# Fitting a minibinder to YitI

The binder covers a varied stretch of YitI, an uncharacterized N-acetyltransferase from Bacillus subtilis: strands bearing arginines and hydrophobic side chains, bordered by loops and short helical segments. All structures and outcomes here come from prediction, not measurement.

Target sequence: MLEVKTISVEDTYEIRHRILRPHQSIEQCKYKEDHAEGSFHLGVFYDGTLISIASFSPQSQPLLTEASAYRLRGMATLEGYRDQKAGSTLIKHAEHKLAESGVQAVWCNARHHVKGYYAKLGWKELGEPFDIPGIGNHIVMYKTLRTSR

Starting binder, 74 residues: NIEEIIEAIKIAIKEKQKEFEELAKKNPELVKEYGSPEYKKYINPPPPEIDELIQIQQTISYLKKLLKEAEKKQ

The predicted pose of the binder on its target:
Amino acid sequence: MLEVKTISVEDTYEIRHRILRPHQSIEQCKYKEDHAEGSFHLGVFYDGTLISIASFSPQSQPLLTEASAYRLRGMATLEGYRDQKAGSTLIKHAEHKLAESGVQAVWCNARHHVKGYYAKLGWKELGEPFDIPGIGNHIVMYKTLRTSR
Amino acid sequence: NIEEIIEAIKIAIKEKQKEFEELAKKNPELVKEYGSPEYKKYINPPPPEIDELIQIQQTISYLKKLLKEAEKKQ
Repeated sequence: MLEVKTISVEDTYEIRHRILRPHQSIEQCKYKEDHAEGSFHLGVFYDGTLISIASFSPQSQPLLTEASAYRLRGMATLEGYRDQKAGSTLIKHAEHKLAESGVQAVWCNARHHVKGYYAKLGWKELGEPFDIPGIGNHIVMYKTLRTSR
Repeated sequence: NIEEIIEAIKIAIKEKQKEFEELAKKNPELVKEYGSPEYKKYINPPPPEIDELIQIQQTISYLKKLLKEAEKKQ
């Protein structure tokens, strides 16, 4: 059973370390933006075990015209659980939460070759693909959020 | 004038390229890890240090676009 819950930023550190930054310290898994006003962190629990995380912070993007936008960061799922759709479940939960709060868009930087993952969630490309020396080809992915009126 | 604008843009590009190189050198293992074929399989958005490099590179790309437009008017 998958359950999505708001979690503390501290609850994210182990999975950030294990999955995103395995060769660095836990201290390097503590992001400054985690504490920005309006930031929140989500966890996906499988039968009570935390298996997936992501963090969301208010941050505009130069190519977005929406005045209120959030950025997705720190998304990771434990290797043994990647066939559970935890990441997509988490993102859909975040989209509803943000829309209910009046937030107009959510976005992230994505590696170009995985843009299809976000496209299946209804996210769209923003601007042109861009290559980062030594790092690879990227694209901004975003979704406009509808508020109930 | 246009010639002064072109020179200012070129200087800004060089300054941003230097900033990129210096920041990447501060985080050599993270850059190597995030850029590796194994890490590229994952859908994870980049960590903050890589985001910083992305922002600098996007600024460089924008400045290069401005330079190209200014050179057309020369």

Each round makes substitutions in the best binder so far, called the reference.

## The binder's central loop and flanking helices

Q: What is the verdict on K40E, P48N, E49S and I54Y?

A: Predicted to be severely detrimental. In the reference, K40 rests against target R111 and H113, P48 meets target Y31, E49 pairs with target R21, and I54 sits among target N109, F130, I132 and H138. Tyrosine may crowd that pocket, but the variant cannot be docked reliably, so the cause stays open.

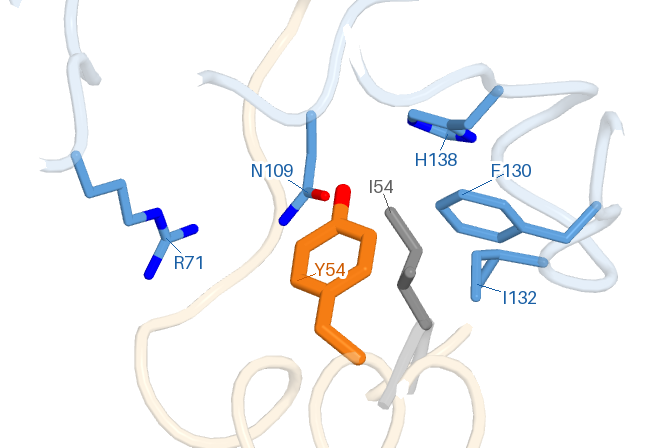
I54Y near target R71, N109, F130, I132 and H138, with the old side chain gray, the new one orange and target residues blue. Dashes in these pictures mark polar contacts in a single prediction; the discussion ignores those that don't recur across predictions.

Q: Are Y34D and E49F an upgrade over the reference?

A: No, a steep predicted downgrade, with no dependable placement. The binder's Y34 lies against target R111 and I135 and hydrogen-bonds to H138, a reach aspartate lacks. Phenylalanine cannot reproduce E49's salt bridge to target R21. Either could matter.

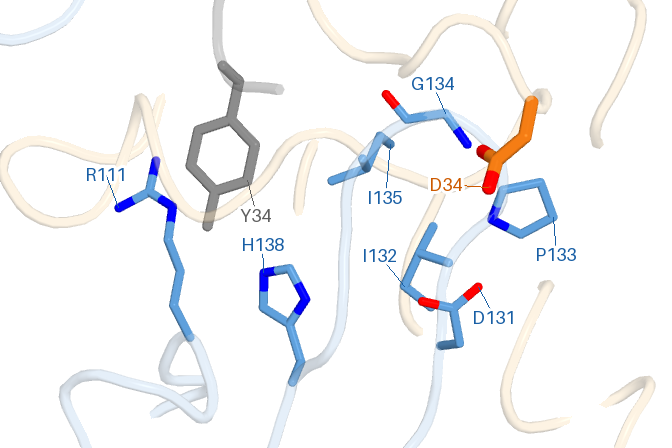
Y34D, overlaid on the earlier pose, near target R111, I135 and H138.

Q: With L30F, E33A, Y39W and I43T, would the complex be more or less stable?

A: Much less stable in the model, which settles on no clear arrangement. Originally, L30 touches target R21 and Q24, E33 meets target P22, Y39 meets target L20 and R111, and I43 nestles against target M75, V114 and Y117. Two side chains grow and two shrink, plausibly spoiling the fit.

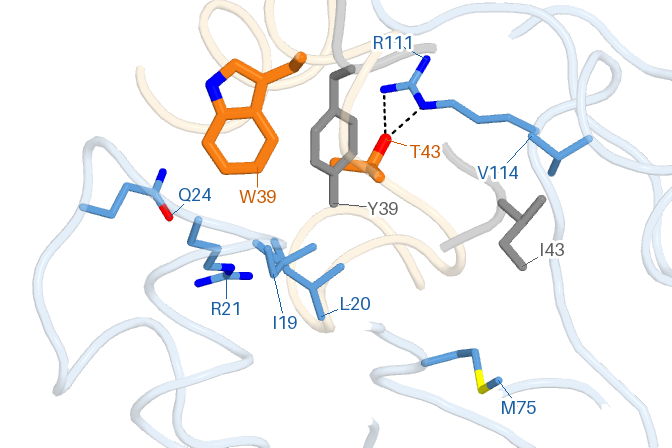
Y39W and I43T near target L20, M75, R111 and V114.

Q: True or false: F20Y, I43Y, N44F and P48L make a weaker binder.

A: True, far weaker by prediction, and without a trustworthy pose. In the reference, F20 covers target I132 and P133, while N44 lies against target L20. Adjacent aromatics at binder 43 and 44 may overfill the site, or losing P48 may loosen the start of helix 4. The starting design remains the reference.

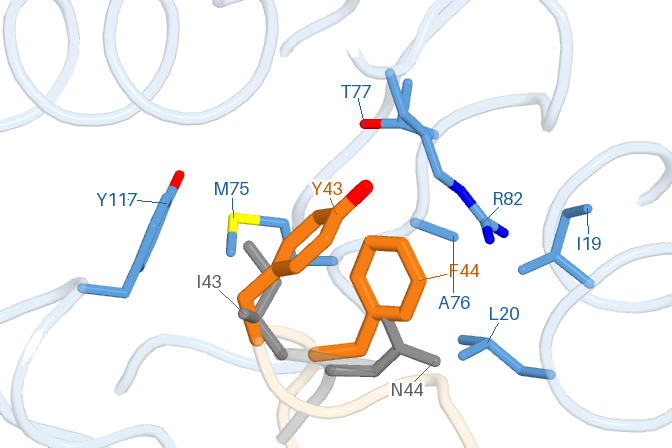
N44F and I43Y near target L20, M75, R82 and Y117.

## Around the target's I132 and I135

Q: How will V31I and G35A affect complex formation?

A: They are predicted to favor it. In binder helix 2, I31 keeps valine's contact with target I135, and A35 now presses on that residue, which glycine only grazed. The extra carbon probably buries it better, and alanine also suits a helix. Both substitutions enter the reference.

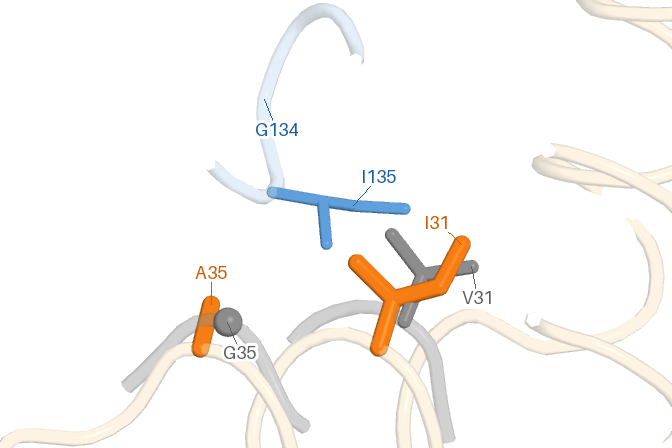
V31I and G35A beside target G134 and I135.

Q: What would you expect E33F and I54V to do to binding?

A: Probably weaken it. F33 adds contact with target L20 but forfeits glutamate's hydrogen bond to the target H23 backbone. V54 keeps isoleucine's neighbors with less bulk, and binder F20 slips off target P133. These losses may outweigh the gain, and the pair is dropped.

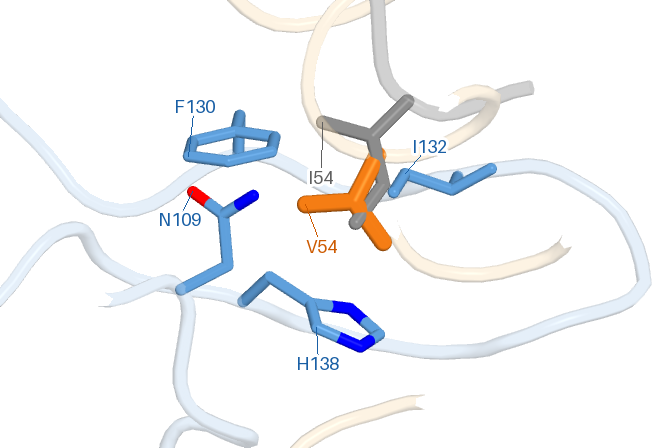
I54V among target N109, F130, I132 and H138.

## The binder's loop and the interface rim

Q: What is the verdict on E29D and I43L?

A: Neutral, as predicted. Binder position 29 only skims the target with either acid. L43 loses target M75 but retains V114, Y117 and the backbone hydrogen bond to Y118, suggesting a tolerable hydrophobic swap. The reference stays.

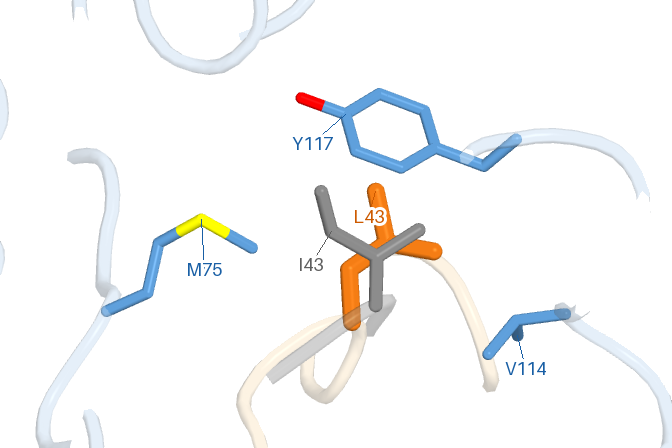
I43L beside target M75, V114 and Y117.

Q: Do E38Q and P45R improve on the reference?

A: No, they are a predicted downgrade. Binder position 38 makes no lasting contact either way. P45 fits against target L72, M75 and C108, whereas arginine lies along R73, G74 and M75, perhaps bringing unwelcome positive charge. Despite new contacts elsewhere, binder E33 and Y34 lose hydrogen bonds to target H23 and H138.

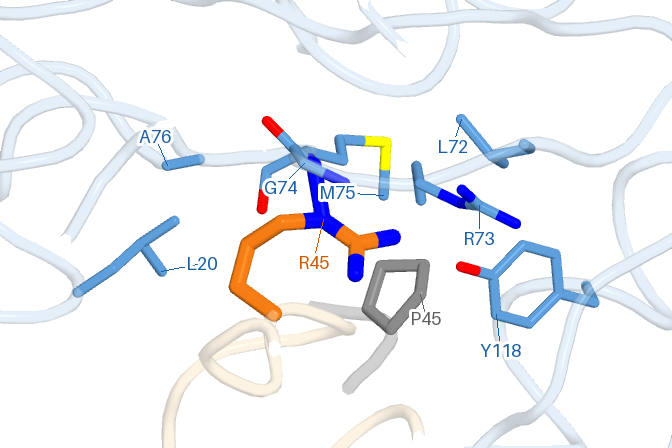
P45R near target L72, R73, G74 and M75.

Q: Would F20Y and K41E make the complex more or less stable?

A: About equally stable in the model. Y20 still covers target I132 and P133 and adds a hydrogen bond to the P133 backbone, while binder position 41 stays unengaged. Losses elsewhere, including binder Y42's hydrogen bond to target E79, may cancel the gain. Neither substitution is kept.

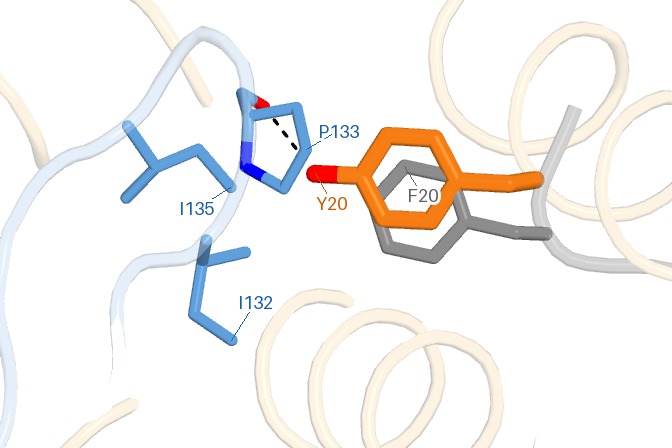
F20Y beside target I132, P133 and I135.

Q: True or false: Y34Q, Y42W, I43W and D51T weaken binding.

A: True, drastically by prediction, with no credible docking. The substitutions remove Y34's ring from target R111 and H138, Y42's hydroxyl from target E79 and R82, and the charge that pairs D51 with target R71 and R73. Tryptophan also adds bulk where I43 meets target V114. No single culprit can be identified.

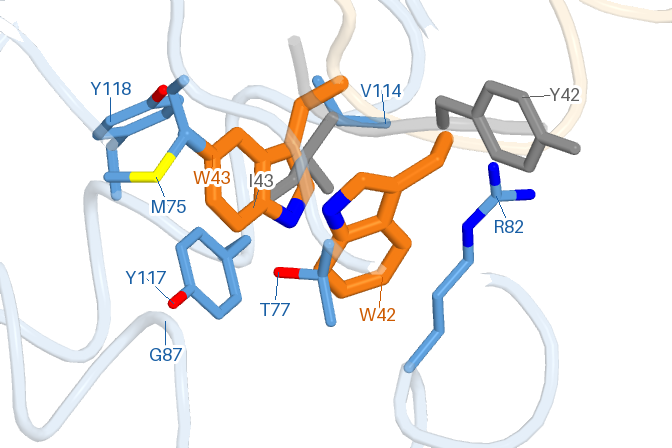
I43W and Y42W near target M75, R82, V114 and Y117.

Q: How will E29Q, E33G, K40Y and I54A affect complex formation?

A: They are predicted to disfavor it strongly. Q29 drifts clear of the target, and G33 gives up target P22 and H23, though Y40 preserves lysine's contacts with target H113. A54 reaches target F130 and I132 but no longer N109 or H138. An underfilled pocket and a glycine-loosened helix are both plausible costs.

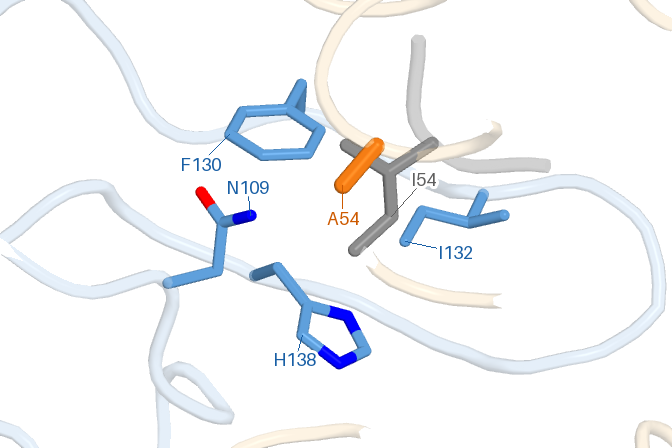
I54A among target N109, F130, I132 and H138.

Q: What should A35G and I43L do to binding strength?

A: Probably weaken it. G35 withdraws from target I135, and L43 again loses target M75. Because I43L was part of a neutral pair earlier, the missing alanine methyl is the likelier cause. The reference keeps A35 and I43.

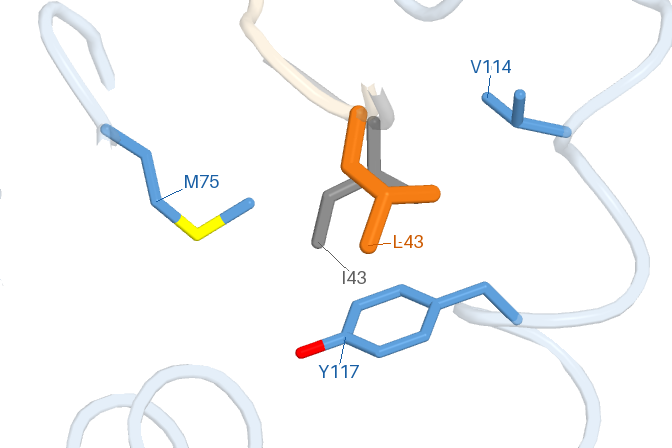
I43L beside target M75, V114 and Y117.

## Helix 4 and its neighbors

Q: What is the verdict on I43Y, P46R, I54V and Q57Y?

A: Predicted to be highly beneficial. Y57 adds target F130 to glutamine's contacts with I132 and P133, a natural setting for a ring, while V54 retains its pocket. R46 keeps proline's contact with target N109 and gains hydrogen bonds to Y31 and the N109 backbone, despite the like charge of nearby R71. Y43 holds target V114 and Y117 but loses M75 and Y118.

The pose shifts, and binder E52 forms a salt bridge with target K32. The credit cannot be divided, and all four substitutions join the reference.

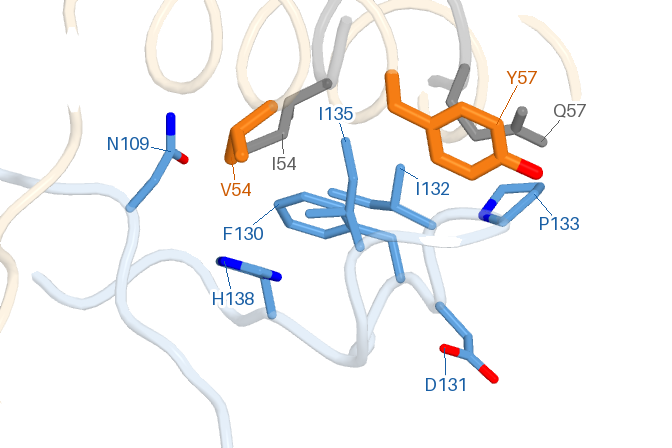
I54V and Q57Y near target N109, F130, I132, P133 and H138.

Q: Are L30Q and E33F an upgrade over this reference?

A: Yes, a predicted upgrade. Q30 abandons leucine's contact with target R21, but F33 settles onto target L20 and P22. Glutamate at 33 had already disengaged, so unlike before, the ring sacrifices no hydrogen bond, which may explain the different result. Binder Y43 gains a hydrogen bond to target T77, while E49 loses its salt bridge. Both substitutions are kept.

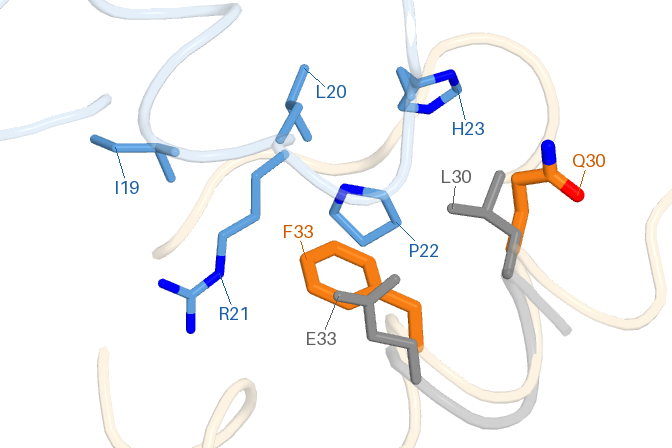
E33F and L30Q near target L20, R21, P22 and H23.

Q: With Y42W and Y62K, would the complex be more or less stable?

A: Much less stable, the model says. W42 leans on target R82 as tyrosine did, but K62 largely surrenders the ring's packing against target P62 and L63. Binder D51 also loses its salt bridge to target R73. Lysine probably suits that nonpolar edge poorly, though tryptophan may contribute.

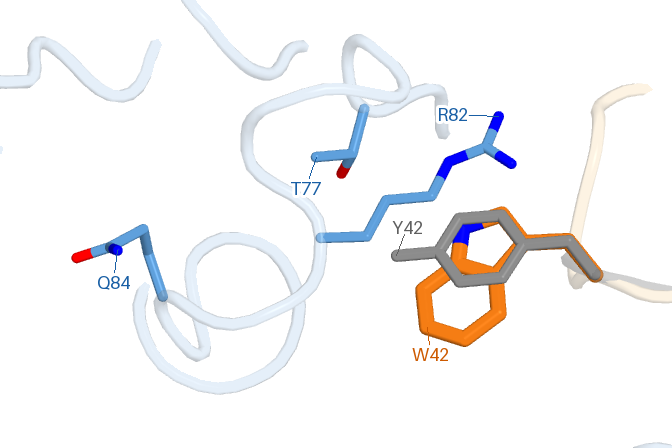
Y42W near target T77, R82 and Q84.

Q: True or false: Y39E, Y42F, P47D and V54F make a weaker binder.

A: True, far weaker by prediction, with no convincing placement. Acids replace Y39 and P47, which cover the hydrophobic target residues I19 and L20. Binder position 42 loses its hydroxyl beside target R82, and phenylalanine may overfill V54's pocket. None is adopted.

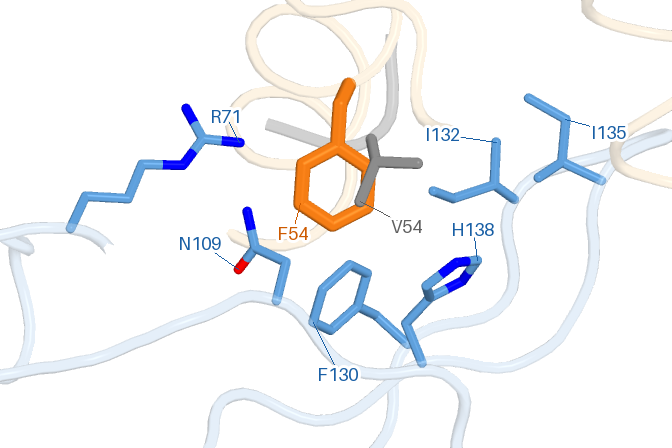
V54F among target N109, F130, I132 and H138.

## What YitI wants from a binder

The best design comes from round 14 and carries V31I, G35A, I43Y, P46R, I54V, Q57Y, L30Q and E33F. Its predicted binding is far better than the starting design's, and its interface is modelled with confidence.

Final sequence: NIEEIIEAIKIAIKEKQKEFEELAKKNPEQIKFYASPEYKKYYNPRPPEIDELVQIYQTISYLKKLLKEAEKKQ

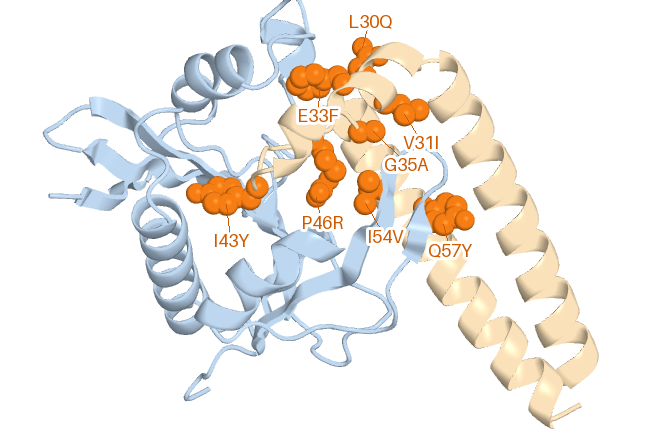
The final complex, with the target pale blue, the binder pale orange and side chains that differ from the start as orange spheres.

The predictions favor hydrophobic cover over target F130, I132 and I135: binder I31 and A35, a branched valine or isoleucine at 54, and a ring at 57. They favor binder Y34 against target R111 and H138, and acids at 51 and 52 facing target R71, R73 and K32. Binder F33, Y39, P45 and P47 cover the target's I19 to P22 stretch, Y42 and Y43 meet target R82 and T77, R46 reaches target N109, and Y62 covers target P62 and L63.

They argue against alanine or aromatics at binder 54, glycine at 35, tryptophan at 42, replacing Y34, and charges at 39, 45, 47 or 62. These lessons come from grouped substitutions, and context matters: E33F, I43Y and I54V each appear in both losing and winning designs.